# A nanobody against a Nitrospira DUF2513 protein

We begin with a nanobody modelled against a DUF2513 domain-containing protein from Nitrospira, lying across a helix and the neighbouring strands. Every structure and outcome we will discuss is a computational estimate, and none has been measured.

The target: MTMSIAIDRAHIQRVLTALRERGTRCPLESIEGLCSDLTTDQIFLAVDYLTRKGQVCLTLDTDRNYWVQA

The starting binder: QVQLVESGGALVQPGGSLRLSCAASGFTSNDYIIRWYRQAPGKEREWVAAIFLIKDKTTYEDSVKGRFTISRDDARNTVYLQMNSLKPEDTAVYYCAAMRVPLPSEAEEGPYYEHWGQGTQVTVSS

Predicted structure:
């Protein structure tokens, strides 16, 4: 079977666009409300990819919450 | 200094199972994302799975979802990749990598640093 790229580029672009339109950092979990047709796994995958590429800033606060800002 | 050592790669028959280990040293905090990658001969390295250590959130590439499972042992500072129902196309060198997620006050501009292990060979062949 295929050793294809695991990351759906359309999903990544949708997450990036939503974060750019928000303009402020948001809790990672709230992205589900911004991209309601994506699963939590798809959102986490997109955020992980965007973080590696330097297109979003992922931080972890002292209360153990993840924050994302494009 | 962060160091990662993969182990557990072997030759197995199709349909078999194997558990890979990624032993970490030089950090003990949950502020890392641990990722598994693989590289088949003549192909680009590809992402397989990840765990956000805070809240133990796991994600998987579609072709391995349901067959591969990440788990961890905090006491041994080790992350595992349980691979079931192995197929010839799973043949690759498997790497683990770690990336620290900074506090907001530590956030830096530019690429995040990712620490890599040296890899372990998995071969699925009859």
């Amino acid at each position: 079977m295929t050793m294809s790229i695991a990351i759906d580029r359309a999903h990544i672009q949708r997450v990036l666009t939503a974060l750019r339109e928000r303009g402020t950092r948001c809790p990672l979990e709230s992205i589900e409300g911004l991209c309601s047709d994506l699963t939590t796994d798809q959102i986490f995958l997109a955020v992980d990819y965007l973080t590696r590429k330097g297109q979003v800033c992922l931080t972890l606060d002292t209360d153990r919450n993840y924050w994302v800002q494009a | 200094q962060v160091q990662l050592v993969e182990s557990g790669g072997a030759l197995v028959q199709p349909g078999g199972s194997l558990r890979l280990s990624c032993a970490a040293s030089g950090f003990t905090s949950n502020d890392y994302i641990i990722r598994w990658y693989r590289q088949a001969p003549g192909k680009e390295r590809e992402w397989v799975a990840a765990i956000f250590l805070i809240k133990d959130k796991t994600t998987y590439e579609d072709s391995v979802k349901g067959r591969f499972t990440i788990s961890r042992d905090d006491a041994r500072n080790t992350v595992y990749l349980q691979m079931n129902s192995l197929k010839p196309e799973d043949t690759a060198v498997y790497y683990c990598a770690a990336m620290r997620v900074p506090l907001p006050s530590e956030a830096e501009e530019g690429p995040y640093y990712e620490h890599w292990g040296q890899g372990t060979q998995v071969t699925v062949s009859s």

Numbering runs sequentially along each chain, not by an antibody scheme. The binder's Arg35, Tyr37, Trp47 and Lys57 face the target's helix, between Asp41 and Arg52. In CDR2, Phe52 sits among nonpolar target side chains, while CDR3 follows the target strand from Leu58 to Asp61.

Mutations are always in the binder. Each variant is built on, and compared with, the best design so far, which we call the incumbent.

## The loops over the helix and strands

We first take phenylalanine 52 to methionine and valine 101 to tryptophan. Phe52 rests against target Leu28, Phe44 and Tyr66, and Val101 against target Leu58, Thr59, Leu60 and Tyr66. The variant ranks lower and cannot be placed reliably. Losing one ring may loosen the packing, or adding the other may crowd the strand.

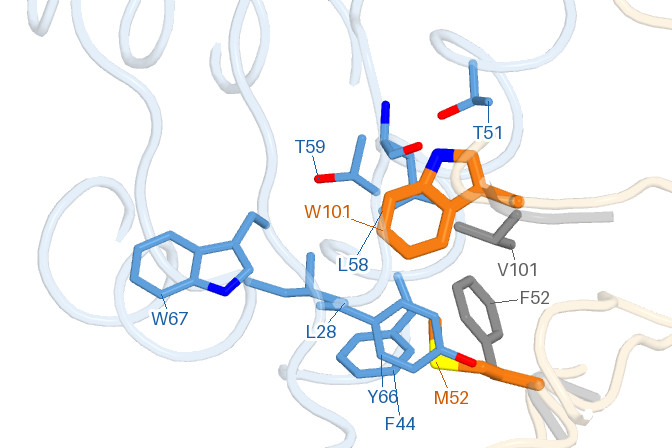
Phenylalanine 52 to methionine and valine 101 to tryptophan are overlaid on the earlier pose, old side chains gray and new orange, with target residues including Phe44, Leu58 and Tyr66 in blue. Each close-up shows one of several predicted models, with close polar atoms joined by dashes; the text goes by what most predictions agree on, which may be fewer bonds.

Next come methionine 99 to proline and glutamate 114 to threonine. Met99 leans on target Thr51, and Glu114 grazes target Arg52. This pair underperforms badly in silico, leaving no trustworthy pose. Proline restricts the backbone and might distort the base of CDR3.

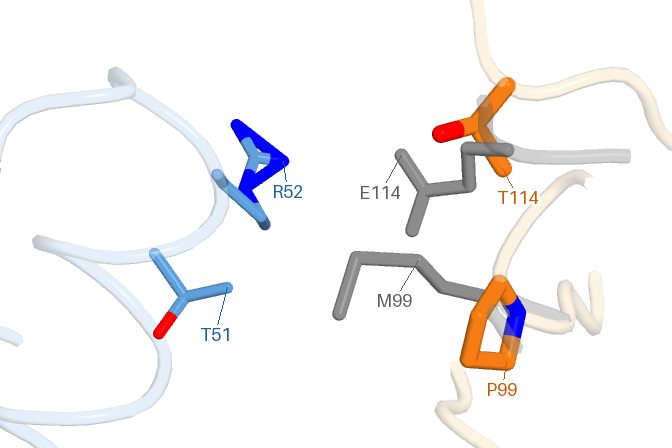
Methionine 99 to proline and glutamate 114 to threonine appear on the earlier pose beside target Thr51 and Arg52.

Now consider lysine 55 to tryptophan with lysine 57 to valine. The lysines form salt bridges with target Glu29 and Asp41 respectively, and Lys57 also touches target Phe44. The ranking falls. The placement is uncertain, but removing two complementary charges is a plausible cost.

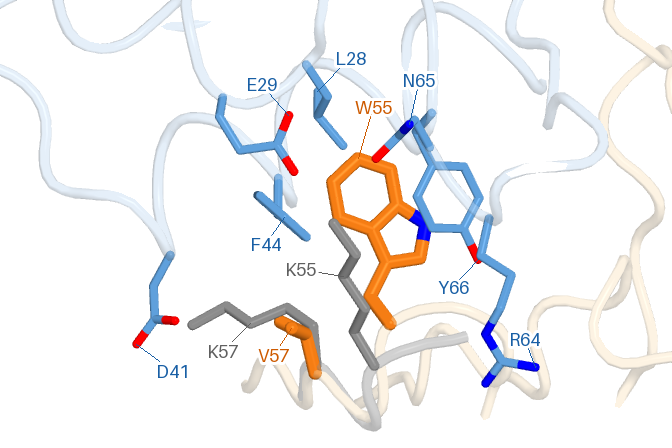
Lysine 55 to tryptophan and lysine 57 to valine are laid onto the earlier pose near target Glu29, Asp41 and Phe44.

What about lysine 55 to threonine and proline 102 to glycine? Lys55 pairs with target Glu29, while Pro102 makes a backbone-to-backbone hydrogen bond with target Leu60. This variant ranks lower, with no dependable pose. Threonine lacks the charge, and glycine may leave the loop too flexible.

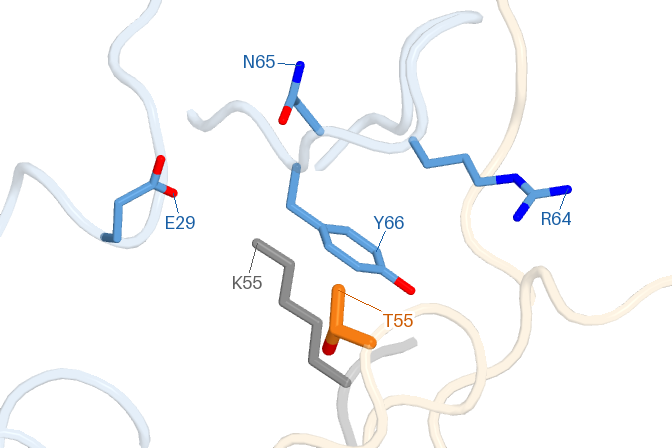
Lysine 55 to threonine is shown with target Glu29, Arg64 and Tyr66.

We turn to asparagine 30 to serine and arginine 35 to serine. Asn30 has no consistent partner; Arg35 bridges to target Asp48 but also lies against the positive target Arg52. The ranking is essentially unchanged, so the incumbent stays. The pose shifts, and both serines only skim the target. Perhaps losing an attraction and a repulsion together evens out.

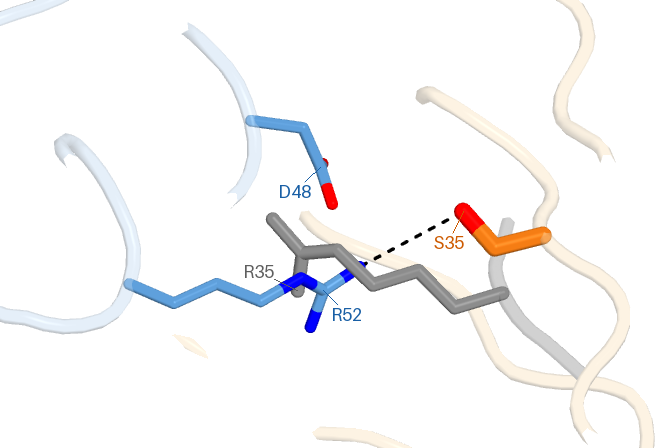
Arginine 35 to serine is shown with target Asp48 and Arg52.

Then we have isoleucine 54 to tyrosine and proline 102 to tyrosine. Ile54 nestles against target Leu60, Arg64 and Tyr66, and Pro102 bonds to that leucine's backbone. The result ranks far lower. Without a reliable pose, we can only suspect that the rings are too bulky or that CDR3 misses its proline.

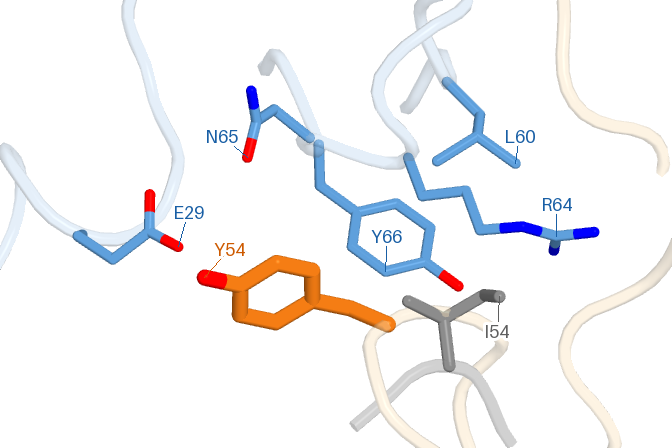
Isoleucine 54 to tyrosine appears among target Leu60, Arg64 and Tyr66.

## Around target Leu60 and Arg64

Our next mutations are aspartate 31 to asparagine and glutamate 108 to leucine. Asp31 just brushes target Leu60, and Glu108 makes no lasting contact. In silico, this variant outperforms the incumbent by a wide margin, and both mutations carry forward.

Neither new residue gains a contact. Elsewhere, binder Trp47, Phe52 and Lys57 pick up target Arg52, Asp48 and Thr40 respectively, while binder Lys65 loses its salt bridge to target Asp41. Shedding two negative charges may help, but the local contacts do not explain the gain.

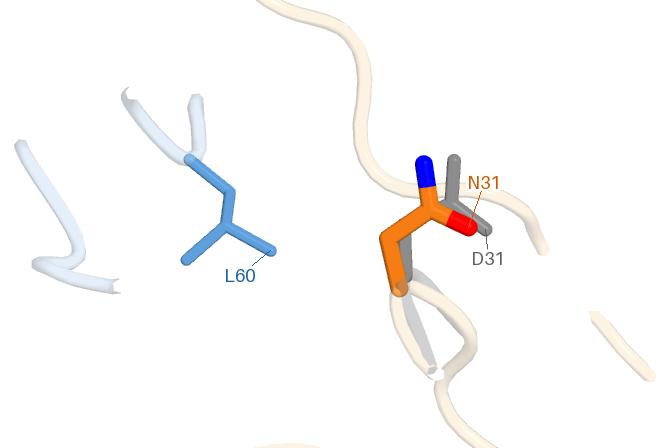
Aspartate 31 to asparagine is shown beside target Leu60.

On that background we make asparagine 30 to aspartate and isoleucine 54 to valine. Asn30 still lacks a partner, and Ile54 touches target Leu60, Arg64 and Tyr66. The variant ranks higher and becomes the incumbent. Val54 keeps all three neighbours, while Asp30 forms a salt bridge with target Arg64. That bridge is an appealing explanation, though we cannot separate the two mutations.

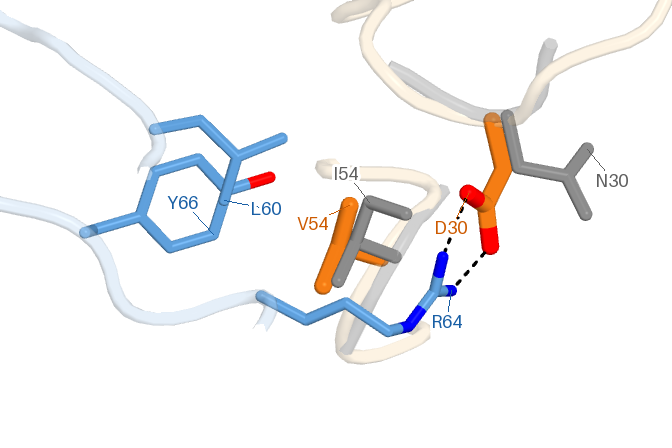
Asparagine 30 to aspartate and isoleucine 54 to valine appear with target Leu60, Arg64 and Tyr66.

## From target Asp48 across to Arg64

Take arginine 35 to tyrosine and phenylalanine 52 to leucine. Arg35 meets target Asp48 and Arg52, and Phe52 now touches target Phe44, Asp48 and Tyr66. The pair underperforms in silico. In a shifted pose, Tyr35 hydrogen-bonds to both of arginine's neighbours, and Leu52 does not reach target Asp48. Those bonds may not repay the lost salt bridge and packing.

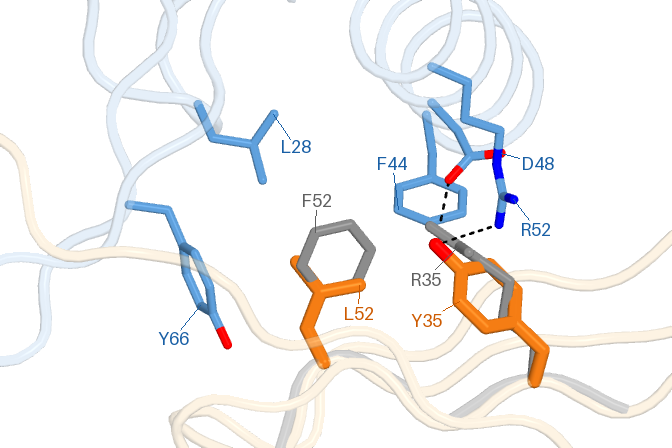
Arginine 35 to tyrosine and phenylalanine 52 to leucine appear near target Phe44, Asp48 and Arg52, with the old binder laid onto the new pose.

Next are aspartate 30 to phenylalanine and proline 102 to glutamine. Asp30 pairs with target Arg64, and Pro102 bonds to target Leu60. The ranking drops steeply. The binder moves, and Phe30 finds no stable contact, although Gln102 keeps the backbone bond. The missing salt bridge, the loss of proline's stiffness, or both could be responsible.

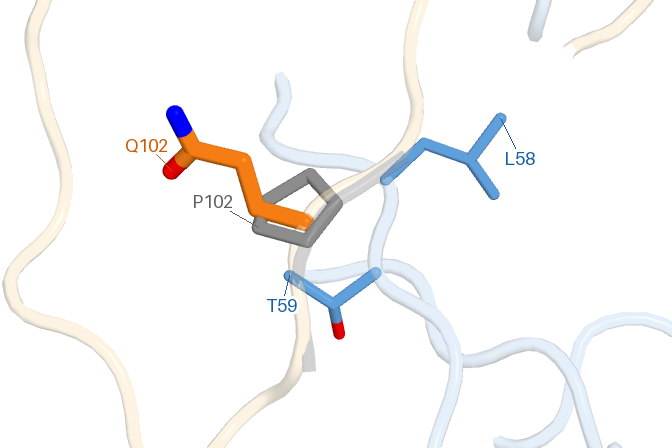
Proline 102 to glutamine is shown with target Leu58 and Thr59.

Now we combine valine 54 to tryptophan with lysine 57 to aspartate. Val54 lies against target Leu60, Arg64 and Tyr66, and Lys57 against target Thr40 and Phe44. This ranks far lower, and no convincing pose emerges. Tryptophan may be too wide, and aspartate may be repelled by target Asp41.

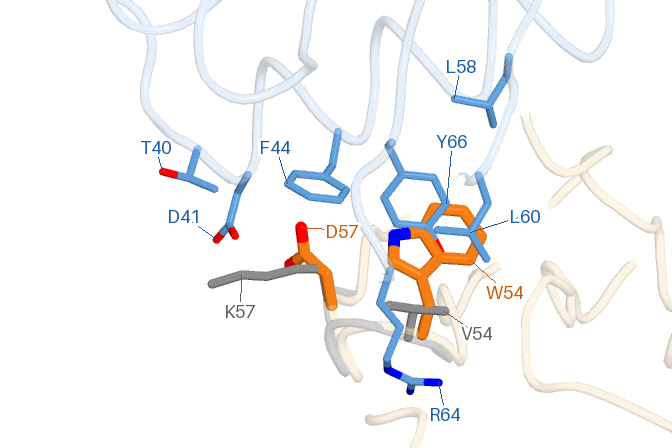
Valine 54 to tryptophan and lysine 57 to aspartate are overlaid on the earlier pose near target Asp41, Phe44, Leu60 and Tyr66.

Another variant has valine 54 to aspartate, among those same three neighbours, and methionine 99 to leucine, against target Thr51. It underperforms heavily in silico. Asp54 hydrogen-bonds to target Tyr66 and, through backbone, to Arg64, but Leu99 hardly reaches the helix. As the pose shifts, binder Arg35 and Trp47 lose packing there too. The new bonds may not offset that loss and the cost of a charge beside nonpolar groups.

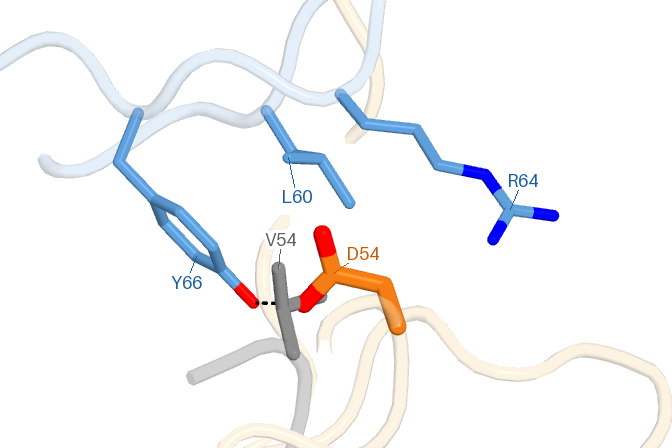
Valine 54 to aspartate is shown with target Leu60, Arg64 and Tyr66.

## The patch at target Phe44 and the strand edge

Consider asparagine 31 to isoleucine and phenylalanine 52 to arginine. Asn31 grazes target Leu60, while Phe52 contacts target Phe44, Asp48 and Tyr66. The variant lands far below the incumbent, its placement unresolved. Despite the nearby aspartate, this largely nonpolar patch probably accommodates a charge poorly.

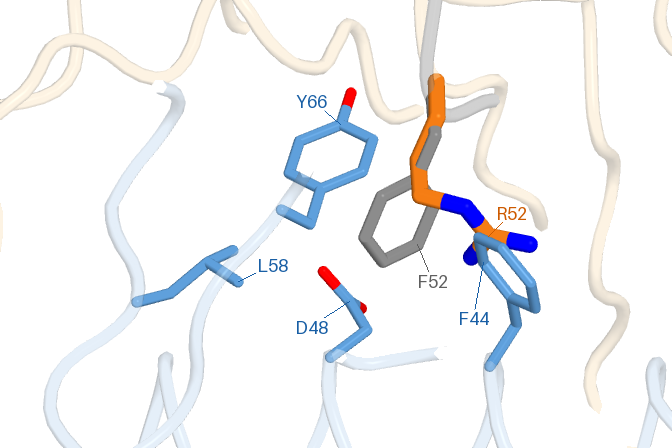
Phenylalanine 52 to arginine is laid onto the earlier pose among target Phe44, Asp48, Leu58 and Tyr66.

At the same patch we try phenylalanine 52 to tryptophan, along with proline 104 to tyrosine. Pro104 rests on target Thr59 and Asp61. This combination ranks lower. Yet Trp52 adds target Leu28 and Leu58, and Tyr104 trades target Thr59 for Arg25, Trp67 and a backbone bond to Leu60. The contacts offer no clear reason for the decline.

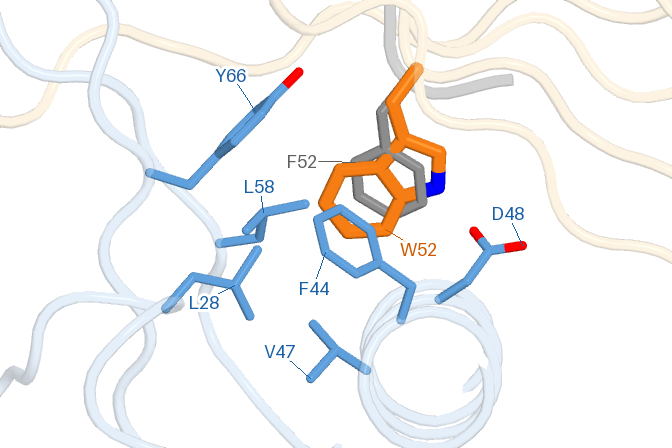
Phenylalanine 52 to tryptophan appears with target Leu28, Phe44, Leu58 and Tyr66.

Then come phenylalanine 52 to glutamine, again in that patch, and tyrosine 112 to isoleucine. Tyr112 touches target Thr51 and hydrogen-bonds to the backbone of target Leu58. The ranking falls sharply. In an altered pose, Gln52 retains only target Tyr66, and Ile112 only target Thr51. Thinner packing across the patch is a likely contributor.

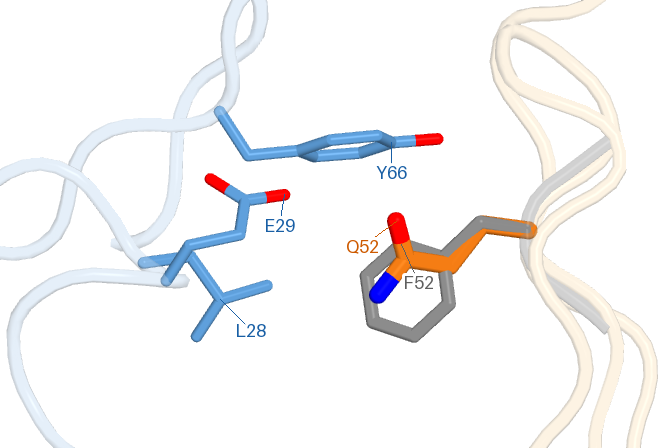
Phenylalanine 52 to glutamine appears near target Leu28, Glu29 and Tyr66, with the old binder laid onto the new pose.

Suppose we change aspartate 30 to tyrosine and proline 104 to alanine. Asp30 bridges to target Arg64, and Pro104 meets target Thr59 and Asp61. The variant ranks much lower. The pose moves; Tyr30 merely leans on the arginine, and Ala104 exchanges proline's packing for a backbone bond to target Leu60. Again we may suspect the lost charge pair, without having isolated it.

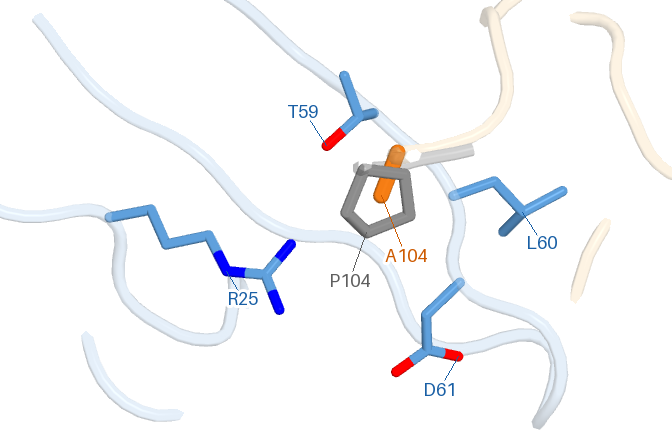
Proline 104 to alanine is shown with target Arg25, Thr59, Leu60 and Asp61.

Next is valine 54 to leucine with proline 104 to valine. Val54 touches target Leu60, Arg64 and Tyr66, and Pro104 target Thr59 and Asp61. This ranks about level, and we keep the incumbent. Leu54 holds the same neighbours, while Val104 gives up target Thr59 for Arg25, Trp67 and a backbone bond to Leu60. Modest aliphatic replacements seem tolerable here.

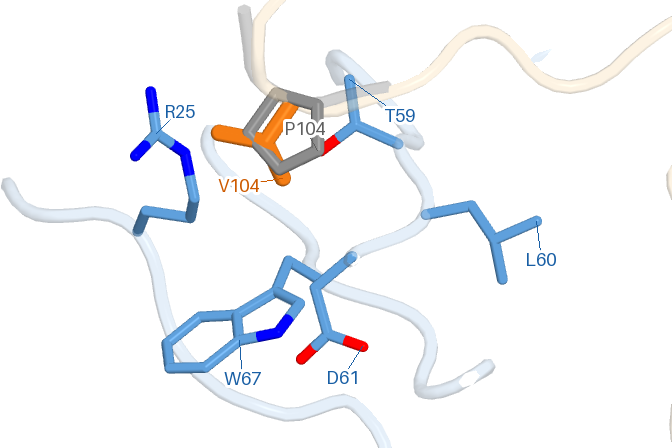
Proline 104 to valine appears beside target Arg25, Asp61 and Trp67.

How about valine 54 to arginine, at that same site, and tyrosine 112 to glutamine? Tyr112 engages target Thr51 and Leu58. The ranking hardly moves, and the incumbent remains. Arg54 preserves valine's packing and hydrogen-bonds to the backbone of target Arg64, despite their like charges. Gln112 loses hold of the target, while binder Pro111 gains target Gly54. The gains and losses may cancel.

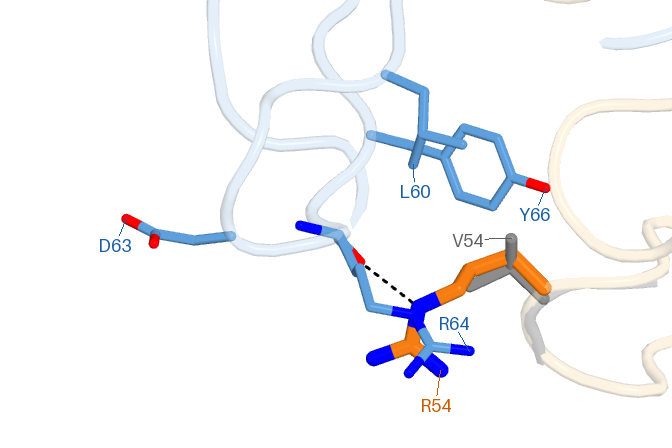
Valine 54 to arginine is shown with target Leu60, Asp63, Arg64 and Tyr66.

Now we pair phenylalanine 52 to tryptophan with threonine 59 to leucine. Phe52 touches target Phe44, Asp48 and Tyr66, and the binder's Thr59 touches target Phe44 and Leu45. This variant outperforms the incumbent in silico and replaces it.

Trp52 adds target Leu28, Val47 and Leu58 and hydrogen-bonds to Asp48, which binder Leu59 also reaches. The larger ring seems to fill the patch, with leucine extending the nonpolar cover. Since tryptophan also appears in a lower-ranking variant, its companion mutation evidently matters.

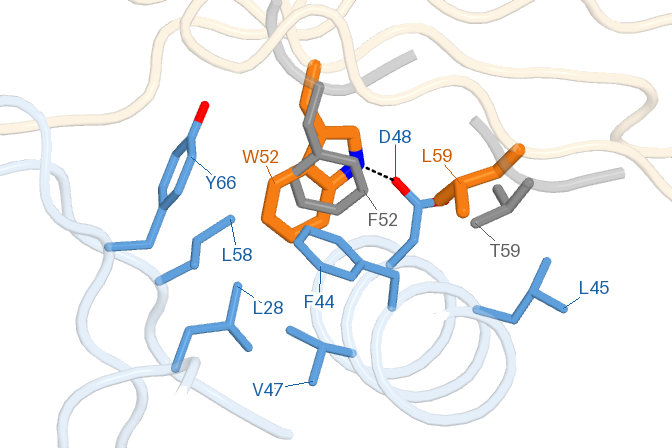
Phenylalanine 52 to tryptophan and threonine 59 to leucine appear with target Phe44, Leu45, Asp48 and Tyr66.

## The interface as a whole

That variant is our best overall, ranking far above the start with a confidently predicted interface. It carries Asp30, Asn31, Trp52, Val54, Leu59 and Leu108.

The final binder: QVQLVESGGALVQPGGSLRLSCAASGFTSDNYIIRWYRQAPGKEREWVAAIWLVKDKTLYEDSVKGRFTISRDDARNTVYLQMNSLKPEDTAVYYCAAMRVPLPSEALEGPYYEHWGQGTQVTVSS

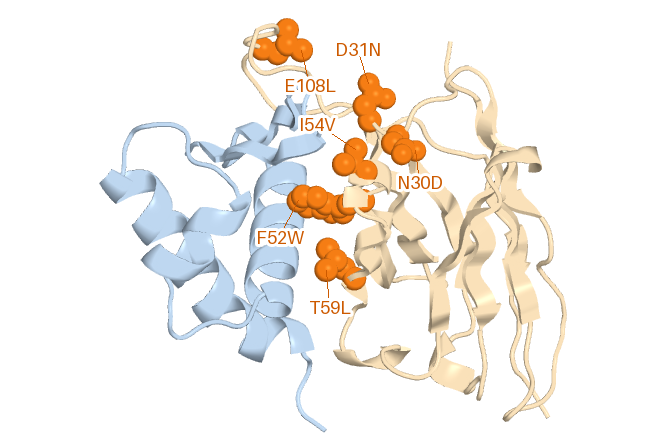
The final complex shows the target in pale blue, the binder in pale orange and the mutated side chains as orange spheres.

So what does this target want? Remembering that the mutations all come in pairs, the predictions favor a large aromatic at binder position 52, between target Phe44 and Tyr66, ideally tryptophan accompanied by leucine at 59. They favor a compact aliphatic at 54, though leucine and arginine appear tolerable. Around that core they favor matched charges, with binder Asp30 facing target Arg64 and binder Lys57 facing target Asp41, plus uncharged residues at binder positions 31 and 108.

In CDR3, the preferred design keeps Met99 against the helix and Val101, Pro102 and Pro104 along the strand. Binder Arg35 and Tyr112 also make contacts, but each is replaced in one variant without a net loss. The changes to avoid, as far as these predictions go, are nonaromatic residues at binder position 52, bulky rings or aspartate at 54, aromatics at 30, and giving up Lys55, Lys57, Met99 or Pro102.